Scientist: The target is an archaeal IS200/IS605 family transposase: MRSKLDRSAHSVFALYYHLVIVVKYRRKALYSDDIRERLKDIVWNLSDELGIEVVAHEPAEDHYHLVFKATPKTNLVNVVNVIKGVSARRLRQEFPATKNLLWGQSFWSPSYFLVTSGQVSLDTLKDYVDSQLEK

The starting binder is this nanobody: QVQLQESGGGLVQPGGSLRLSCAASGRISSLNLMSWFRQAPGKEREFVATAFSTSSGTFYADSVQGRFTVSRDNAKNTVYLQMNSLKPEDTAVYYCAIYQFGDDSSLYSYWGQGTQVTVSS

Here is the predicted structure of the unmutated complex.
Amino acid sequence: MRSKLDRSAHSVFALYYHLVIVVKYRRKALYSDDIRERLKDIVWNLSDELGIEVVAHEPAEDHYHLVFKATPKTNLVNVVNVIKGVSARRLRQEFPATKNLLWGQSFWSPSYFLVTSGQVSLDTLKDYVDSQLEK
Amino acid sequence: QVQLQESGGGLVQPGGSLRLSCAASGRISSLNLMSWFRQAPGKEREFVATAFSTSSGTFYADSVQGRFTVSRDNAKNTVYLQMNSLKPEDTAVYYCAIYQFGDDSSLYSYWGQGTQVTVSS
């Protein structure tokens, strides 16, 4: 047996995800540029502790598109739950008008769309999100 | 309340091409994703590609990136899958699905019956 160990390099595979979350009952709770920009900041600030990298994101009046990079070890259910929970709490606190727009309901629908693309061109993902901003 | 009709499957030699179509009818939400999935014998159903209703953006599984192109005609609520450079590994039943957020903000999914694609020499 040779002393040189046959050690596999530890490979970290990058996985890209497309997440769509939507405001409960399709209410237009993300009513201004200020609240939409704040939502983007909240998610960006959470990314380190969630172990994700925000690639692109696009809030609309009643939904939020997020493209993020993660690894196969990332707990995606936790990522979604933390994003929804922290953002709902912060936005309600900082934007009191949301209370009336939501009629006391939850901020986000419990439903969400999430798919992985595997390895995909970053230019393609950025083009997708940038096209949302132009609308 | 939504029905999907797939077409375009068939038998093709390796390196060949096929174009799948899927038309959605019924009550279609303005916020939806039309997607292609596939299932080979003995395997779990896997994601292939998606096209979003409110942009021209597309999203692909790694295994088909560069070979498959998804597109949609929003006026017809129809999604297409152009499959080029086909390999035996692409042999599967291909399913069309629509994921839509209703007025109640719930996510609803509707599935077609599938169309067989066979890549064999």

Where do they meet?

Colleague: Every structure and every effect on binding here is computed rather than measured. Numbering runs sequentially along each chain, with no antibody scheme.

The nanobody covers several target strands and the adjoining loops. Binder Leu33, Tyr99, Phe101 and Leu107 gather around target Phe113, while binder Ser105, in CDR3, lies along the target loop from Lys24 to Arg26. Binder Leu31 meets target Arg26 and His63, and binder Phe47, Phe52 and Phe59 rest on the strands.

Scientist: What happens in the first trial, L107I in CDR3?

Colleague: It ranks far lower than the starting design, which remains the current lead. Binder Leu107 rests against target Phe113, and its backbone hydrogen bonds to target Ser111. The variant cannot be placed reliably, so its contacts are unknown. Isoleucine is similarly hydrophobic but branches closer to the backbone, which may disturb the loop.

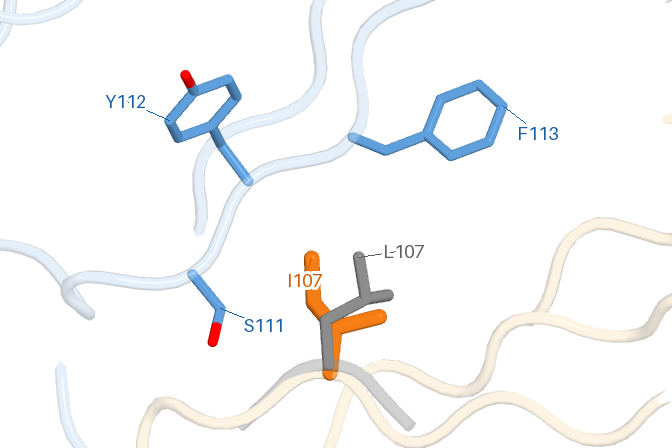
L107I is shown by target Ser111, Tyr112 and Phe113, with the old side chain gray, the new one orange and target residues blue. Here and below, any dashes link polar atoms that lie close in one sampled model; the discussion ignores those that don't recur across predictions.

Scientist: How does Y99L, also in CDR3, fare?

Colleague: It ranks about level with the current lead and is not kept. Leucine contacts target Phe113 as tyrosine does, and binder Leu107 adds packing against target Ser111. This suggests that hydrophobic bulk can serve at position 99 without a ring or hydroxyl.

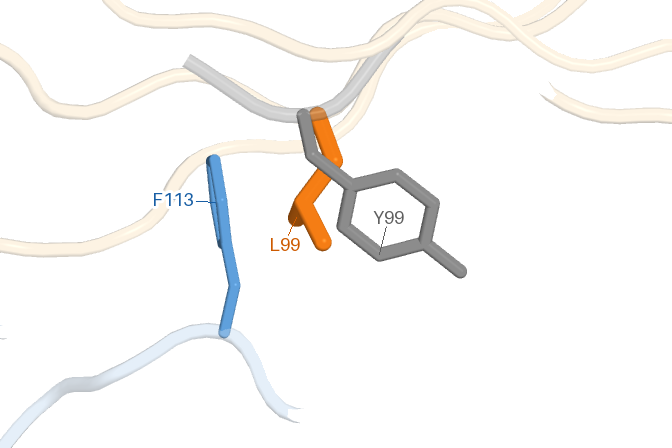
Y99L is shown beside target Phe113.

Scientist: What about L107K?

Colleague: The calculation strongly disfavors it. Leucine's contacts with target Ser111 and Phe113 give way to an uncertain binding arrangement. A charged lysine may be a poor replacement in this hydrophobic cluster, though the isoleucine result suggests that shape matters too.

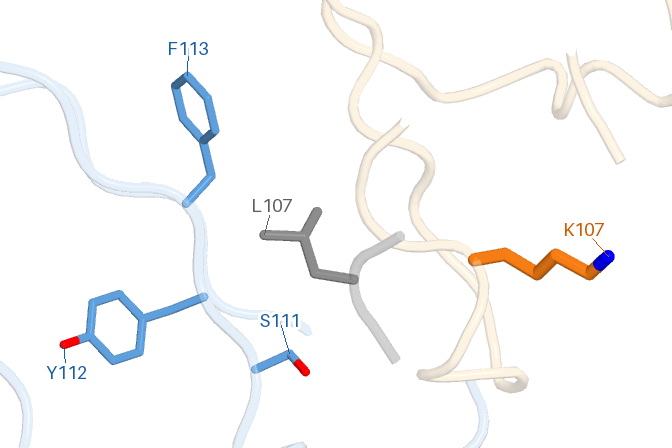
L107K is shown with target Ser111, Tyr112 and Phe113.

Scientist: And L31Y, in CDR1?

Colleague: It comes out far behind in the prediction. Binder Leu31 nestles against target Arg26 and His63, whereas the tyrosine variant has no dependable placement. A long, rigid ring with a polar tip may not fit there.

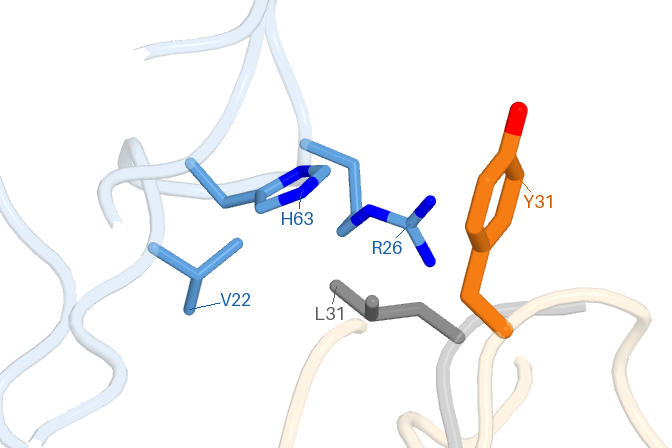
L31Y is shown with target Val22, Arg26 and His63.

Scientist: What does F101Y do in CDR3?

Colleague: That mutation ranks far lower. Binder Phe101 sits among target Val20, Val22, Ser111, Tyr112 and Phe113, with its backbone hydrogen bonded to target Arg26. The variant's position is unresolved. Tyrosine adds only a hydroxyl, so this largely nonpolar spot may lack room or a partner for it.

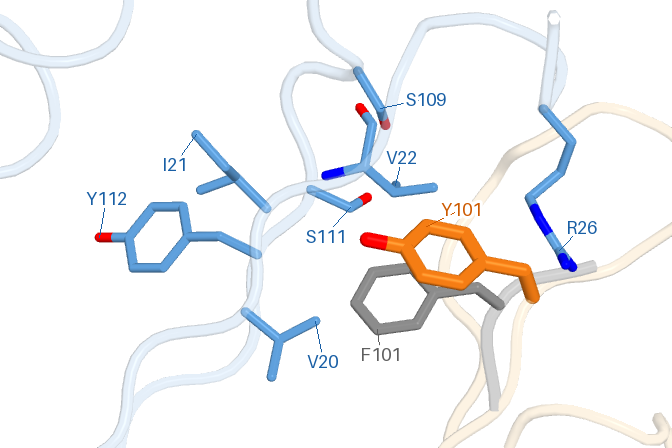
F101Y is shown among target residues including Val20, Val22, Arg26, Ser111 and Tyr112.

Scientist: How does L31T compare?

Colleague: It is heavily disfavored by the calculation, and no trustworthy complex emerges. Threonine is shorter and more polar than leucine, so it may not sustain the packing on target Arg26 and His63. Taken with the tyrosine result, that suggests narrow requirements for size and polarity.

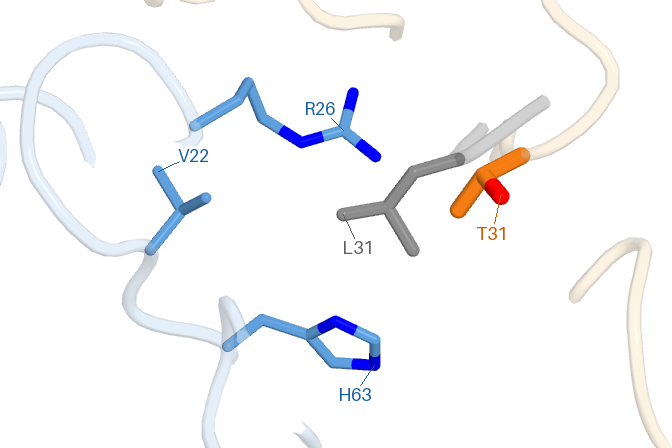
L31T is shown with target Val22, Arg26 and His63.

Scientist: What comes of S105M?

Colleague: It falls far behind the current lead. Binder Ser105 fits against target Lys24, Tyr25 and Arg26. Its hydroxyl hydrogen bonds to the backbone of target Tyr25, and its own backbone to target Ser109. Methionine removes that hydroxyl and adds bulk, either of which might explain why the variant cannot be placed with confidence.

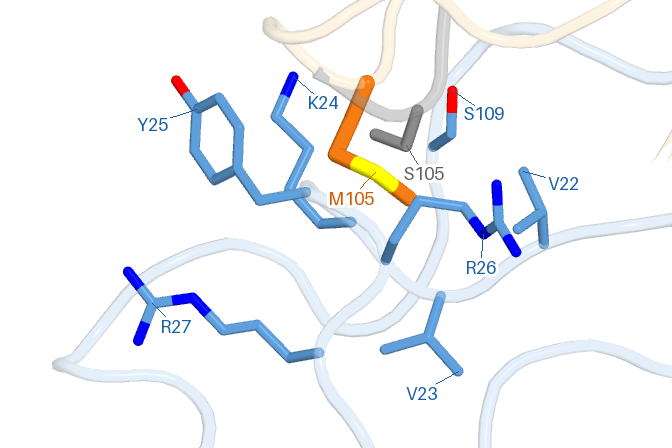
S105M is shown beside target Val22 through Arg27 and target Ser109.

Scientist: And L107P?

Colleague: It ranks far lower, so the starting design is still the current lead. No reliable arrangement shows what becomes of leucine's contacts with target Ser111 and Phe113. Proline restricts the backbone and lacks an amide hydrogen, but the shared problem with all three replacements may be the loss of leucine's particular fit.

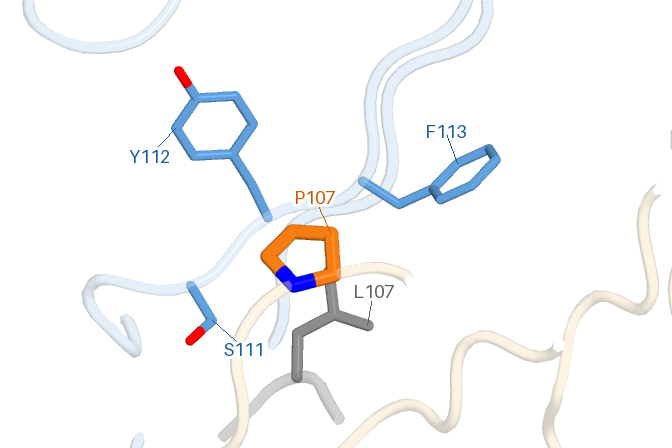
L107P is shown with target Ser111, Tyr112 and Phe113.

Scientist: What happens with L33I, S106T and S109T together on the binder?

Colleague: The combination ranks higher and becomes the current lead, carrying all three forward. Binder Ile33, in CDR1, keeps leucine's contact with target Phe113. In CDR3, binder Thr106 only grazes target Ser111, where serine grazes target Ser109 as well. Binder position 109 has no consistent contact before or after.

The nanobody also shifts on the target. All three new residues branch near the backbone and might adjust the loops, but no single mutation can take the credit.

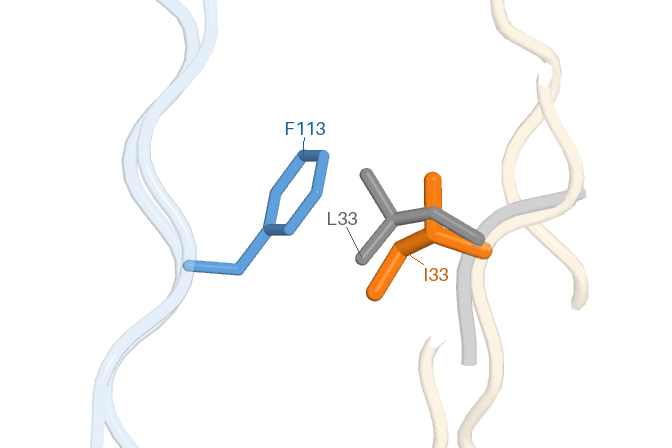
L33I is shown beside target Phe113.

Scientist: How does S30W, in CDR1, do?

Colleague: The prediction puts it far behind the current lead. Binder Ser30 only brushes target Arg26, yet with tryptophan the complex becomes uncertain. The large ring may crowd the site or reshape CDR1, so a light contact need not mean spare room.

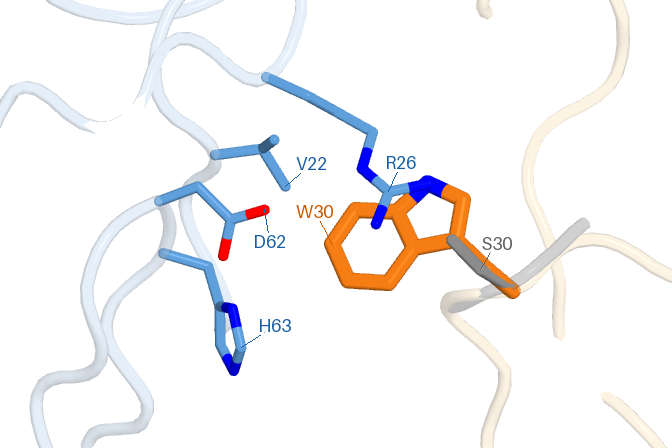
S30W is shown with target Val22, Arg26, Asp62 and His63.

Scientist: How does G57F, in CDR2, do?

Colleague: It comes out ahead in the prediction and joins the current lead. Glycine makes no lasting contact, while phenylalanine reaches target His18, Ala56, Glu58, His65 and Val67. The ring probably helps by covering unused strand surface, where alanine and valine offer nonpolar packing and the histidines offer flat rings.

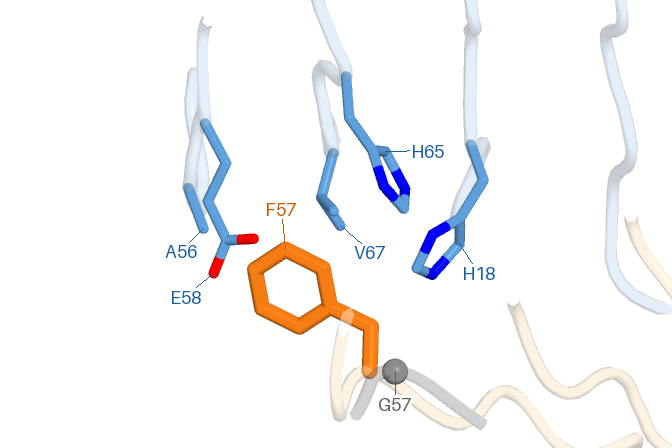
G57F is shown with target His18, Ala56, Glu58, His65 and Val67.

Scientist: What about D104E in CDR3?

Colleague: It ranks lower and is dropped. Binder Asp104 only skims target Tyr25, while glutamate, with the same charge and one more carbon, packs against it. The contacts do not explain the decline, and they show that added contact need not improve a design.

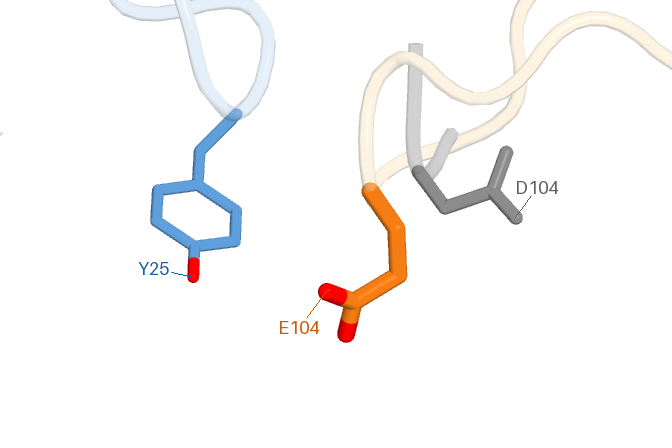
D104E is shown beside target Tyr25.

Scientist: And L31F?

Colleague: The calculation disfavors it. In the current lead, binder Leu31 touches target Val22, Arg26 and His63. Phenylalanine keeps His63 but trades the other two for target Val20. Meanwhile, binder Phe101 gains packing on target Arg26 and loses it on target Phe113. The ring seems to disturb its neighbor, and leucine stays.

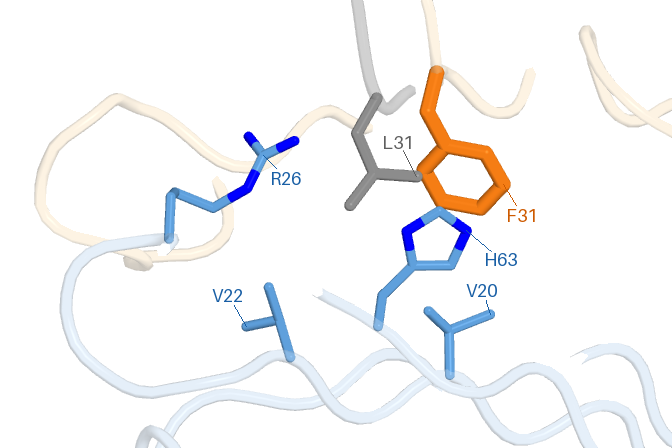
L31F is shown with target Val20, Val22, Arg26 and His63.

Scientist: What does the trial combining Y99R, S105G and L107P give?

Colleague: It ranks far lower, and none of the three is kept. Binder Arg99 still meets target Phe113. Binder Gly105 loses serine's loop packing and hydrogen bonds, and only brushes target Ser109 and Ser111. Binder Pro107 lies against target Ser111, Phe113 and Leu133 without leucine's backbone hydrogen bond.

The nanobody shifts, binder Phe52 loses contact with target Phe113, and binder Phe101 loses its backbone bond to target Arg26. Lost CDR3 anchoring is a plausible cause, though the mutations' shares cannot be separated.

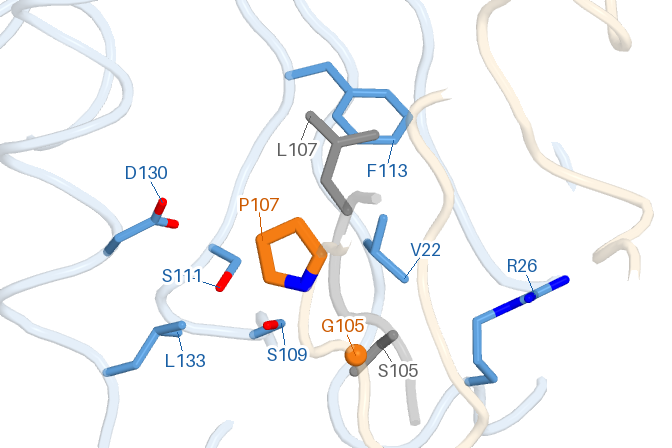
S105G and L107P are shown with target residues including Arg26, Ser109, Ser111, Phe113 and Leu133.

Scientist: How does T106R fare?

Colleague: It is favored by the calculation and enters the current lead. Arginine, like threonine, makes only glancing contact with target Ser111, so the local contacts do not explain the gain. Elsewhere, binder Thr54 gains a hydrogen bond to target His65 and binder Ser55 packs against that histidine, while binder Phe57 loses contact with it. Binder Phe59 also picks up target Tyr17. The benefit may be indirect, through the seating of CDR2.

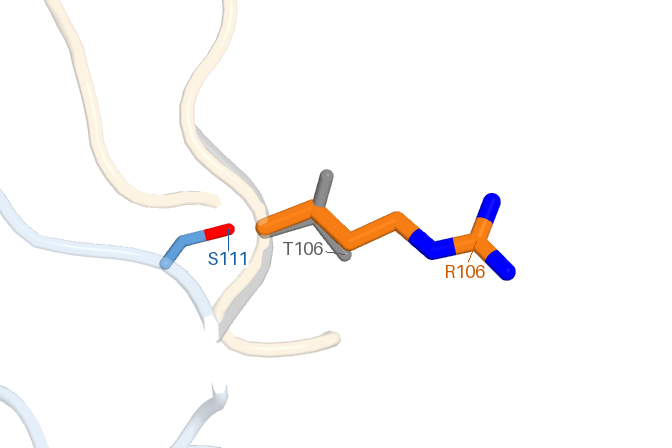
T106R is shown beside target Ser111.

Scientist: Which design is best overall?

Colleague: That one, which differs from the start by L33I, G57F, S106R and S109T. It ranks far higher than the starting design, and its interface is confidently predicted. Its sequence is: QVQLQESGGGLVQPGGSLRLSCAASGRISSLNIMSWFRQAPGKEREFVATAFSTSSFTFYADSVQGRFTVSRDNAKNTVYLQMNSLKPEDTAVYYCAIYQFGDDSRLYTYWGQGTQVTVSS

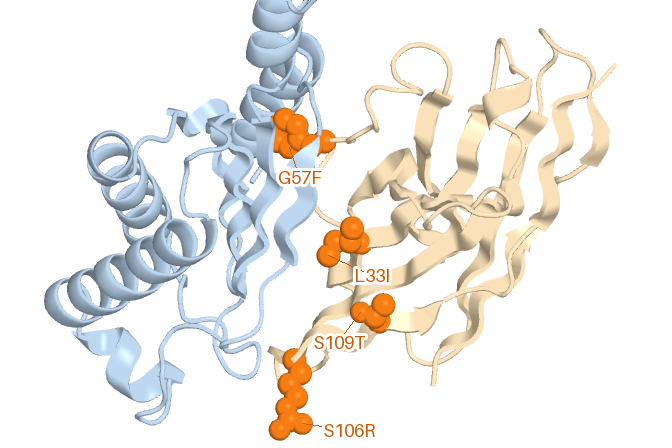
The whole final complex is shown with the target pale blue, the binder pale orange and side chains that differ from the start as orange spheres.

Scientist: So what does this target want from a binder?

Colleague: The predictions favor hydrophobic cover across the strands. Binder Ile33, Phe52, Tyr99, Phe101 and Leu107 surround target Phe113, and binder Leu31 and Phe101 cover target Val20 and Val22. Binder Phe47 and Phe59 meet target Val115, while Phe57 extends the cover to target His18, Ala56 and Val67. Among the residues tried, leucine is preferred at binder positions 31 and 107 and phenylalanine at 57 and 101, while 99 accepts tyrosine or leucine.

Small polar side chains supply modelled hydrogen bonds around that core: binder Ser105 to the backbone of target Tyr25, binder Ser29 to target Arg26, binder Thr54 to target His63 and His65, and binder Ser55 to target Glu58. Of these, only Ser105 is tested by mutation. Arginine is favored over threonine at binder position 106 despite little direct contact.

On the binder, the predictions argue against tyrosine, phenylalanine or threonine at 31, tryptophan at 30, a hydroxyl on the ring at 101, glutamate at 104, methionine at 105, and isoleucine, lysine or proline at 107. They favor preserving the close fit of CDR1 and CDR3 while adding aromatic cover from CDR2.